# Reshaping a minibinder for a YciI family protein

The starting design is a 64-residue helical minibinder that lays its second and third helices against a YciI family protein from Mumia. All the complexes here are computer models, and every outcome is a prediction drawn from them, with nothing measured.

Target sequence: MLYTLFIHNTDPREAGISQEDMAPVEAAFDAYAKALDDAGVFVTTQILGFPEAATTVTAVDGEPKIQDGPFADTKEYVGGVVVIDVPDLDAALAWAQKCPGVMYGSVEVRPTTLTWSRERQWYQP

Starting binder: YKIEYRRAQLTEEEWEEFYKVALGMVREFAKAAGLPEGTPEYDKLRDIMIAIGAARKVRQKKAQ

Backbone model:
Amino acid sequence: MLYTLFIHNTDPREAGISQEDMAPVEAAFDAYAKALDDAGVFVTTQILGFPEAATTVTAVDGEPKIQDGPFADTKEYVGGVVVIDVPDLDAALAWAQKCPGVMYGSVEVRPTTLTWSRERQWYQP
Amino acid sequence: YKIEYRRAQLTEEEWEEFYKVALGMVREFAKAAGLPEGTPEYDKLRDIMIAIGAARKVRQKKAQ
């Protein structure tokens, strides 16, 4: 069963930490991805740009509107996702607790209820 | 870093509780990453995580 882990970051710039300083954190995430892969549960991960790089599209009175920035401007923003294939929620939570993101933010665990592929179209993973 | 600024916004008890938990997690993640204690790389990971975690702790306190 697939679970999507949303990594909600505290912005390292709040602490005066530059992107160049984050290499040790990247090493921790590299080790995490390798551990997931070694256990045979890794599907994919995506690390996202800062919220300033976001653009939001919505509809207002039936018209599309394009707005610079994220949907919500929060102190903890979605910084990435990890998708894993595990038997149940307890297994997903055990892996989420090992995610480096818990040190500086929150890891939100949600079951992936539908996925789409070119071969199968919509199916339950 | 802004660690001392953030520490000053917490009581000694709040800081000690935060620091013990945070340092325990740093040791686990450093071990997984192959970053030995006593190296500059370990010290940098520790300082980064403590600084970010402290900023988060202070923000959560103010929201209460």

The middle of the interface is mostly nonpolar. Binder M25 and F29 gather around target M103, while binder L45, I48, M49 and I52 cover a surface that includes target I17, P24, V25 and Y104. Salt bridges flank it, joining binder K44 to target D21 at one end, and binder R56 and R59 to target E76 at the other.

Each round changes the reference, the best design so far, which at first is the starting binder. Changes always name binder residues.

## 1. V26F, A32V and I52L

What does reshuffling nonpolar side chains do? V26 grazes target M103, A32 grazes target A31, and I52 sits among target T10, P12, I17 and Y104.

By the model, binding is about as likely as before, so the reference stays. F26 settles against target M103 and V32 reaches target K98, while L52 lets go of target T10. Gains and losses may cancel.

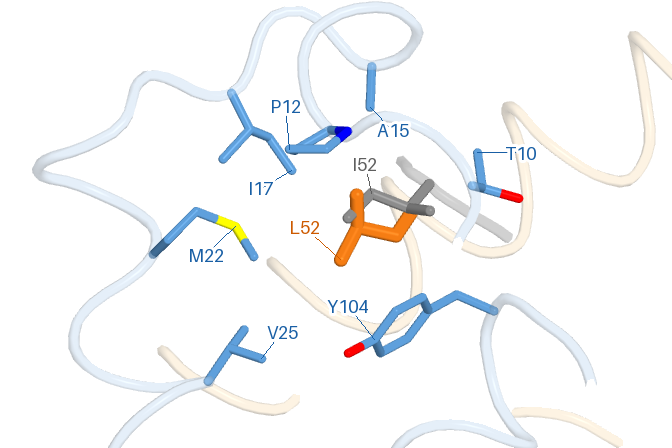
I52L near target P12, I17 and Y104, with the old side chain gray, the new one orange and target residues blue. The close-ups each come from a single predicted structure, whose polar contacts are dashed; the description keeps to bonds found in a majority of the models.

## 2. E16R, I52M and R59Y

How do two changes of charge and a methionine fare? E16 has no lasting target contact, I52 lies in the nonpolar center, and R59 forms salt bridges with target E14 and E76 and a hydrogen bond to target T10.

The predicted chance of binding hardly moves, and nothing is kept. R16 stays clear of the target, M52 holds target P12, I17 and Y104, and Y59 rests on target K75 and E76. The salt bridges of binder R59 seem replaceable.

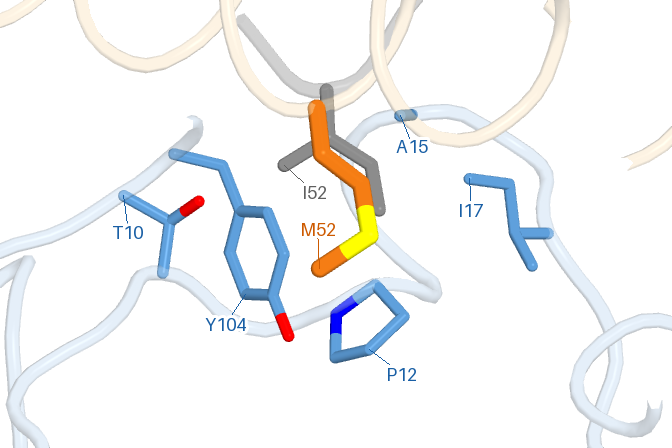
I52M among target T10, P12, I17 and Y104.

## 3. I48Y and R59Y

What if tyrosine replaces both I48, which lies on target I17, D21 and P24, and R59, the partner of target E14 and E76?

This design is less likely to bind, by the model, and is dropped. It has no reliable placement on the target, so its contacts are unknown. Since R59Y is tolerated in round 2, suspicion falls on a bulky ring crowding binder position 48, though that change is not isolated.

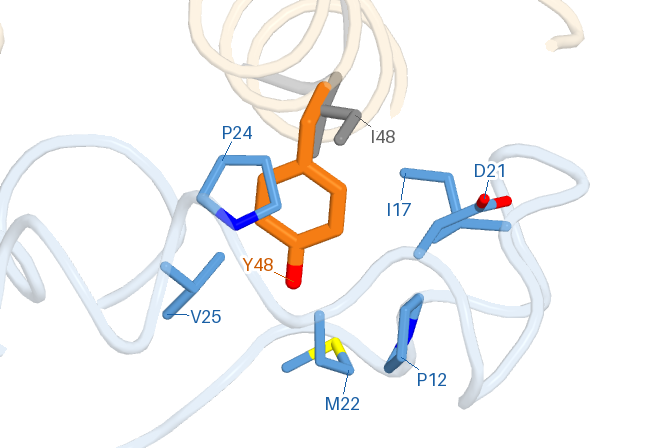
I48Y with target I17, D21, M22 and P24.

## 4. I48A

What happens when I48 alone, resting on target I17, D21 and P24, shrinks to alanine?

The model finds binding about equally likely, and the reference stands. A48 only brushes the target, and binder K44 loses its salt bridge to target D21. Meanwhile binder A51 meets target I17, and binder K2 hydrogen-bonds to the backbone of target G16. These contacts may make up for the missing bulk.

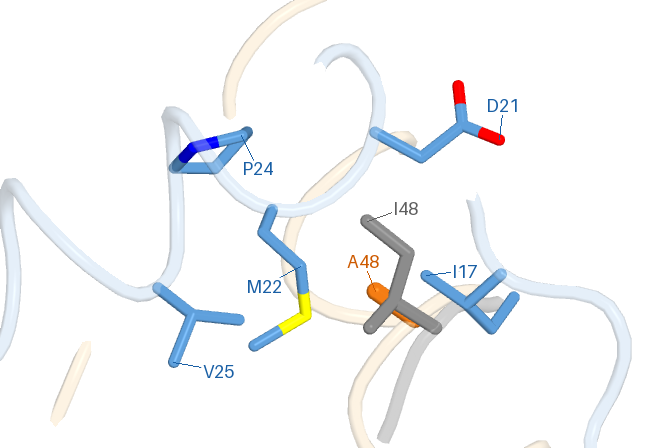
I48A beside target I17, D21, P24 and V25.

## 5. L35F and R56H

How do rings suit binder positions 35 and 56? L35, in a loop, skims target P24. R56 pairs with target E76 and hydrogen-bonds to target S106 and the backbone of target G105.

Binding comes out about as likely in the model, so neither change carries forward. F35 lies against target P24 and A27, and H56 hydrogen-bonds to target T10 and E76. One polar network appears to substitute for another.

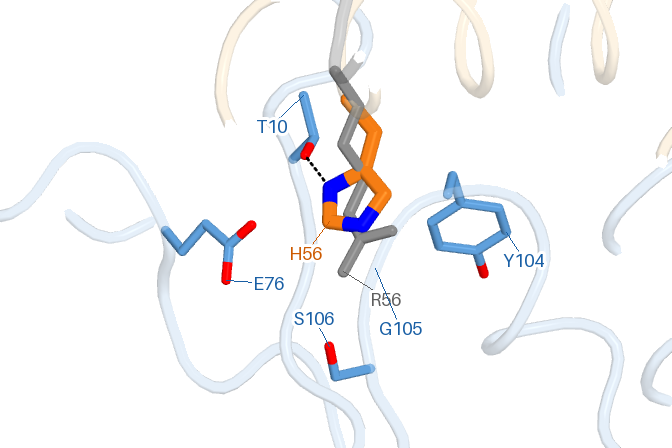
R56H with target T10, E76, Y104, G105 and S106.

## 6. I48E

What does a negative charge do in place of I48, next to target I17, D21 and P24?

It makes binding less likely, by the model, and isoleucine stays. No dependable bound arrangement emerges. Glutamate would plausibly be repelled by target D21, and partly burying a charge among nonpolar residues is costly. Since alanine is tolerated, the trouble probably lies in what glutamate adds.

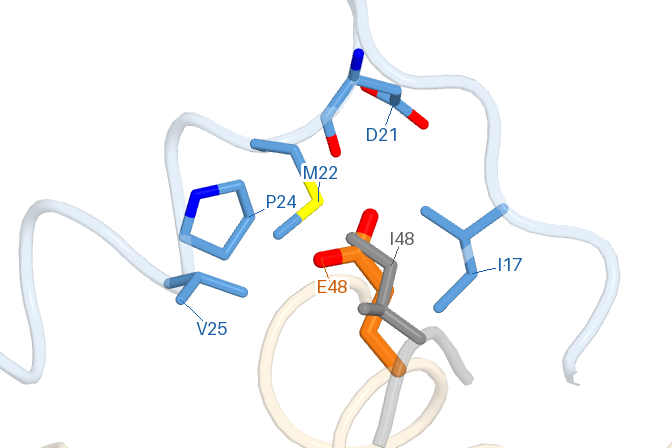
I48E near target I17, D21 and P24.

## 7. A55V and R59Y

How does the far end of the third helix respond to valine and tyrosine? A55 just reaches target E14, while R59 pairs with target E14 and E76.

The modelled likelihood of binding is essentially unchanged, and so is the reference. V55 touches target T10, E14 and A15, and Y59 hydrogen-bonds to target E14. Binder R6 gains a salt bridge to that same glutamate, perhaps offsetting those lost.

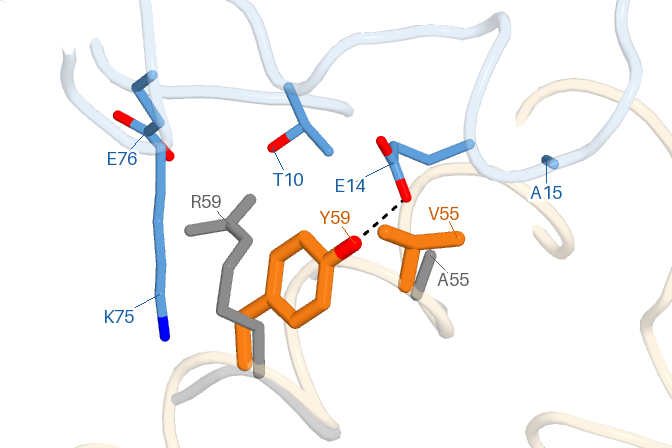
R59Y and A55V with target T10, E14, A15, K75 and E76.

## 8. F29L and I52M

What comes of trading a ring for leucine and an isoleucine for methionine? F29 spans target K98, C99, P100 and M103, and I52 touches target T10, P12, I17 and Y104.

By the model, the variant is about as likely to bind as the reference, which remains in place. L29 keeps only target P100, and M52 sits as in round 2. The broad reach of binder F29 looks dispensable here.

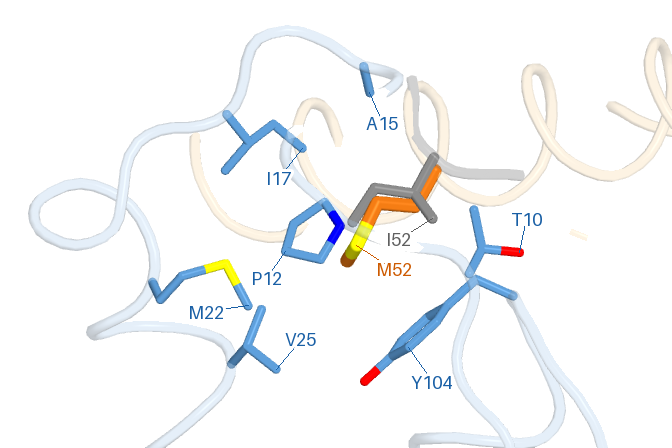
I52M surrounded by target P12, I17, M22 and Y104.

## 9. A33L, K44R and I52V

What follows from resizing three side chains while keeping their chemistry? A33 touches target A27, K44 pairs with target D21, and I52 nestles against target P12, I17 and Y104.

The model rates this design less likely to bind, so it is set aside. Without a trustworthy complex, contacts cannot explain why. Leucine may crowd target A27, or valine may underfill the center, but no single change can be blamed.

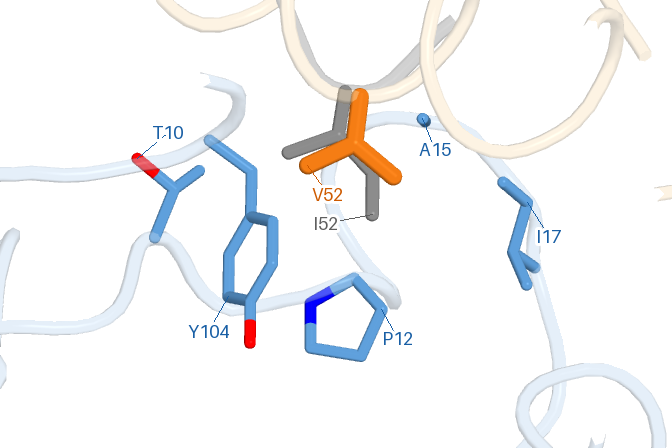
I52V among target T10, P12, I17 and Y104.

## 10. K2N and M25F

What do changes at the rim bring? K2 lightly touches target E14 and A15, and M25 leans on target M103.

Predicted binding is about as likely as ever, and both changes are left behind. N2 makes only glancing contact. F25 covers target V102 as well as M103, but binder M49 slips off target V25 and Y104, possibly cancelling any benefit.

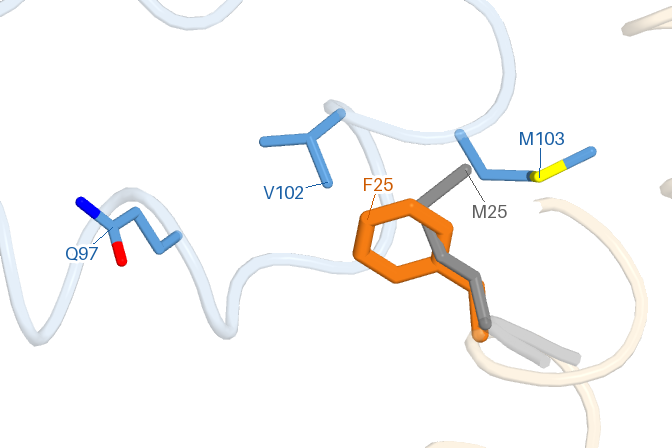
M25F beside target Q97, V102 and M103.

## 11. A33G and K44D

What if A33, on target A27, becomes glycine while K44, paired with target D21, reverses its charge?

Binding becomes less likely, by the model, and the reference holds. The binder finds no convincing position on the target. Aspartate could repel target D21, echoing I48E, and glycine could loosen the binder's second helix. Either or both may be responsible.

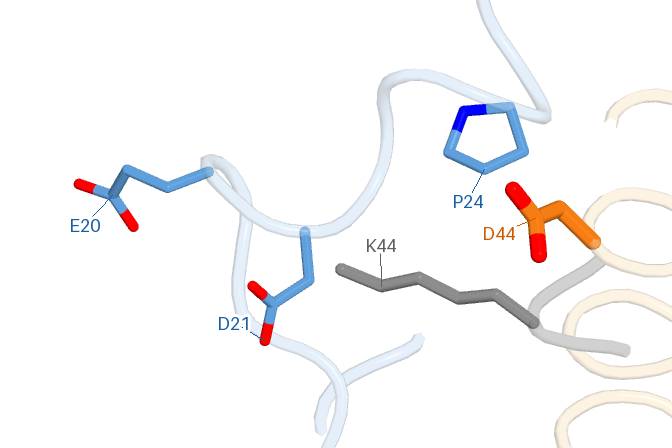
K44D with target E20, D21 and P24.

## 12. M25Y, F29L and L45F

Does it matter where the aromatic rings sit? M25 touches target M103, F29 spans target K98 to P100 plus M103, and L45 lies on target P24 and V25.

The model sees about the same chance of binding, so none of the three is adopted. Y25 adds target V102 and F45 adds target A28, while L29 again retains only target P100. Packing seems to be redistributed with little net effect.

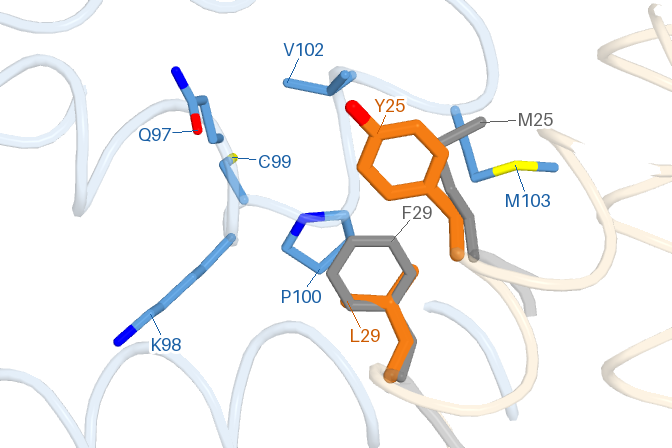
F29L and M25Y near target K98, P100, V102 and M103.

## 13. R6Y

How does tyrosine compare with R6, which reaches from the first helix to hydrogen-bond with the backbone of target E14?

The design is more likely to bind, by the model, and becomes the reference. Y6 keeps that hydrogen bond. Binder K2 now makes a backbone-to-backbone hydrogen bond with target A15 and rests on target G16, and binder M25 reaches target V102, although binder R59 loses its bond to target T10. The stiffer side chain may help seat the binder's N-terminus.

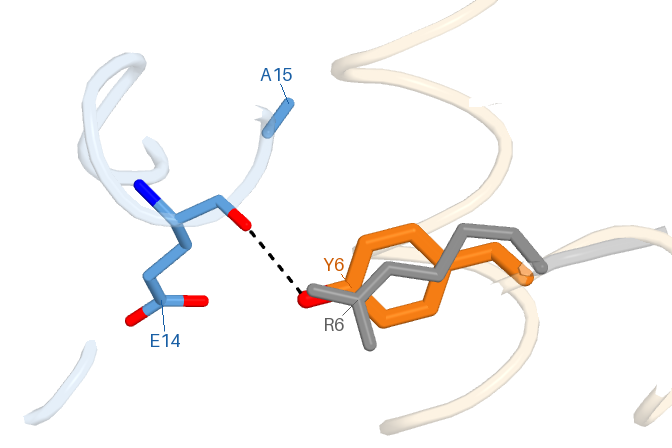
R6Y beside target E14 and A15.

## 14. L35F and L45F

With Y6 in place, what do two phenylalanines do? L35 touches target P24, and L45 touches target P24 and V25.

Together they make binding more likely in the model, and both join the reference. F35 covers target P24 and A27, while F45 stretches across target P24, A28 and M103. Neither brought a gain in its earlier combination, so the rings may work jointly around the proline, or depend on binder Y6.

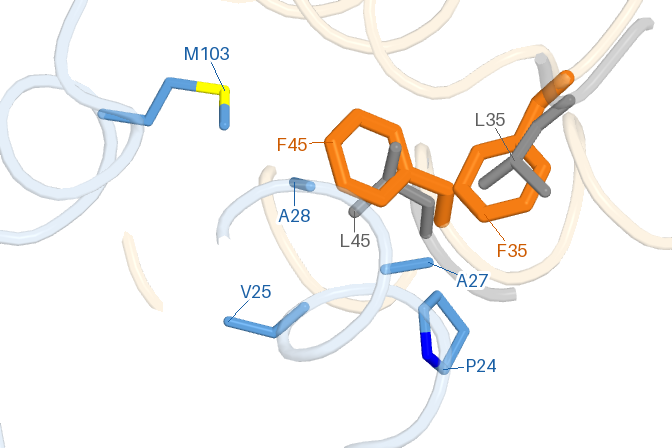
L45F and L35F with target P24, V25, A27, A28 and M103.

## 15. Y6L

What does leucine do in place of Y6, which lies against target E14 and hydrogen-bonds to its backbone?

By the model, this variant is less likely to bind, and tyrosine is retained. L6 touches target A15, but its side chain cannot donate a hydrogen bond, and binder Y1 loses its own to target D21. Arginine and tyrosine both supply a donor, which suggests that this bond helps anchor the first helix.

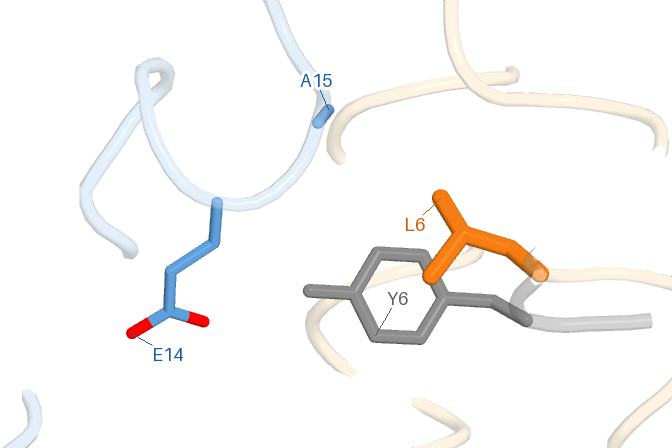
Y6L next to target E14 and A15.

## 16. G24A, I52M and R56H

How do two familiar changes combine with a new alanine? G24 makes no consistent target contact, I52 sits on target T10, P12, I17 and Y104, and R56 bonds to target E76, G105 and S106.

This design is far more likely to bind, by the model, and takes over as the reference. M52 trades target T10 for M22. H56 hydrogen-bonds to target T10, E76 and the backbone of G105. A24 stays off the target but may steady the second helix, as alanine favors helices more than glycine does. I52M and R56H appear earlier in designs that made no headway, so the credit belongs to the combination in this setting.

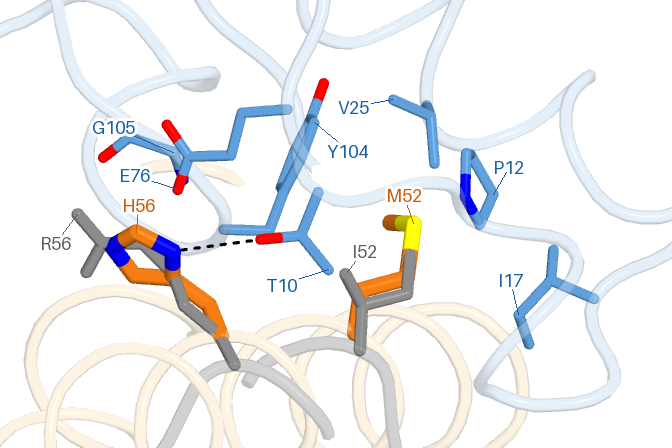
R56H and I52M among target T10, P12, I17, E76, Y104 and G105.

## What this target wants

The best design comes from round 16 and carries R6Y, G24A, L35F, L45F, I52M and R56H. Its interface is confidently modelled, and it is predicted to be far more likely to bind than the start.

Final binder: YKIEYYRAQLTEEEWEEFYKVALAMVREFAKAAGFPEGTPEYDKFRDIMIAMGAAHKVRQKKAQ

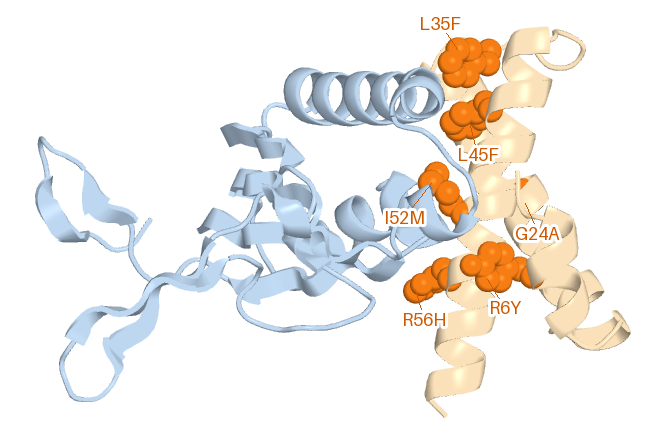
The final complex, with the target pale blue, the binder pale orange and side chains that differ from the start as orange spheres.

The predictions favor a nonpolar center with hydrogen bonds at its edges. Phenylalanines at binder positions 35 and 45 together cover the target helix around P24. Methionine at 52 fits among target P12, I17, M22 and Y104, and histidine at 56 links target T10, E76 and G105, a pairing favored alongside alanine at 24. The clearest single preference is tyrosine at binder position 6, offering a hydrogen bond to the backbone of target E14.

Binder positions 25, 29 and 59 look permissive. The predictions argue against leucine at 6, against negative charge near target D21 (at binder 48 and possibly 44), and probably against a large ring at 48. Alanine at 33 and lysine at 44 are the safer choices, since both designs that alter them are predicted to be less likely to bind.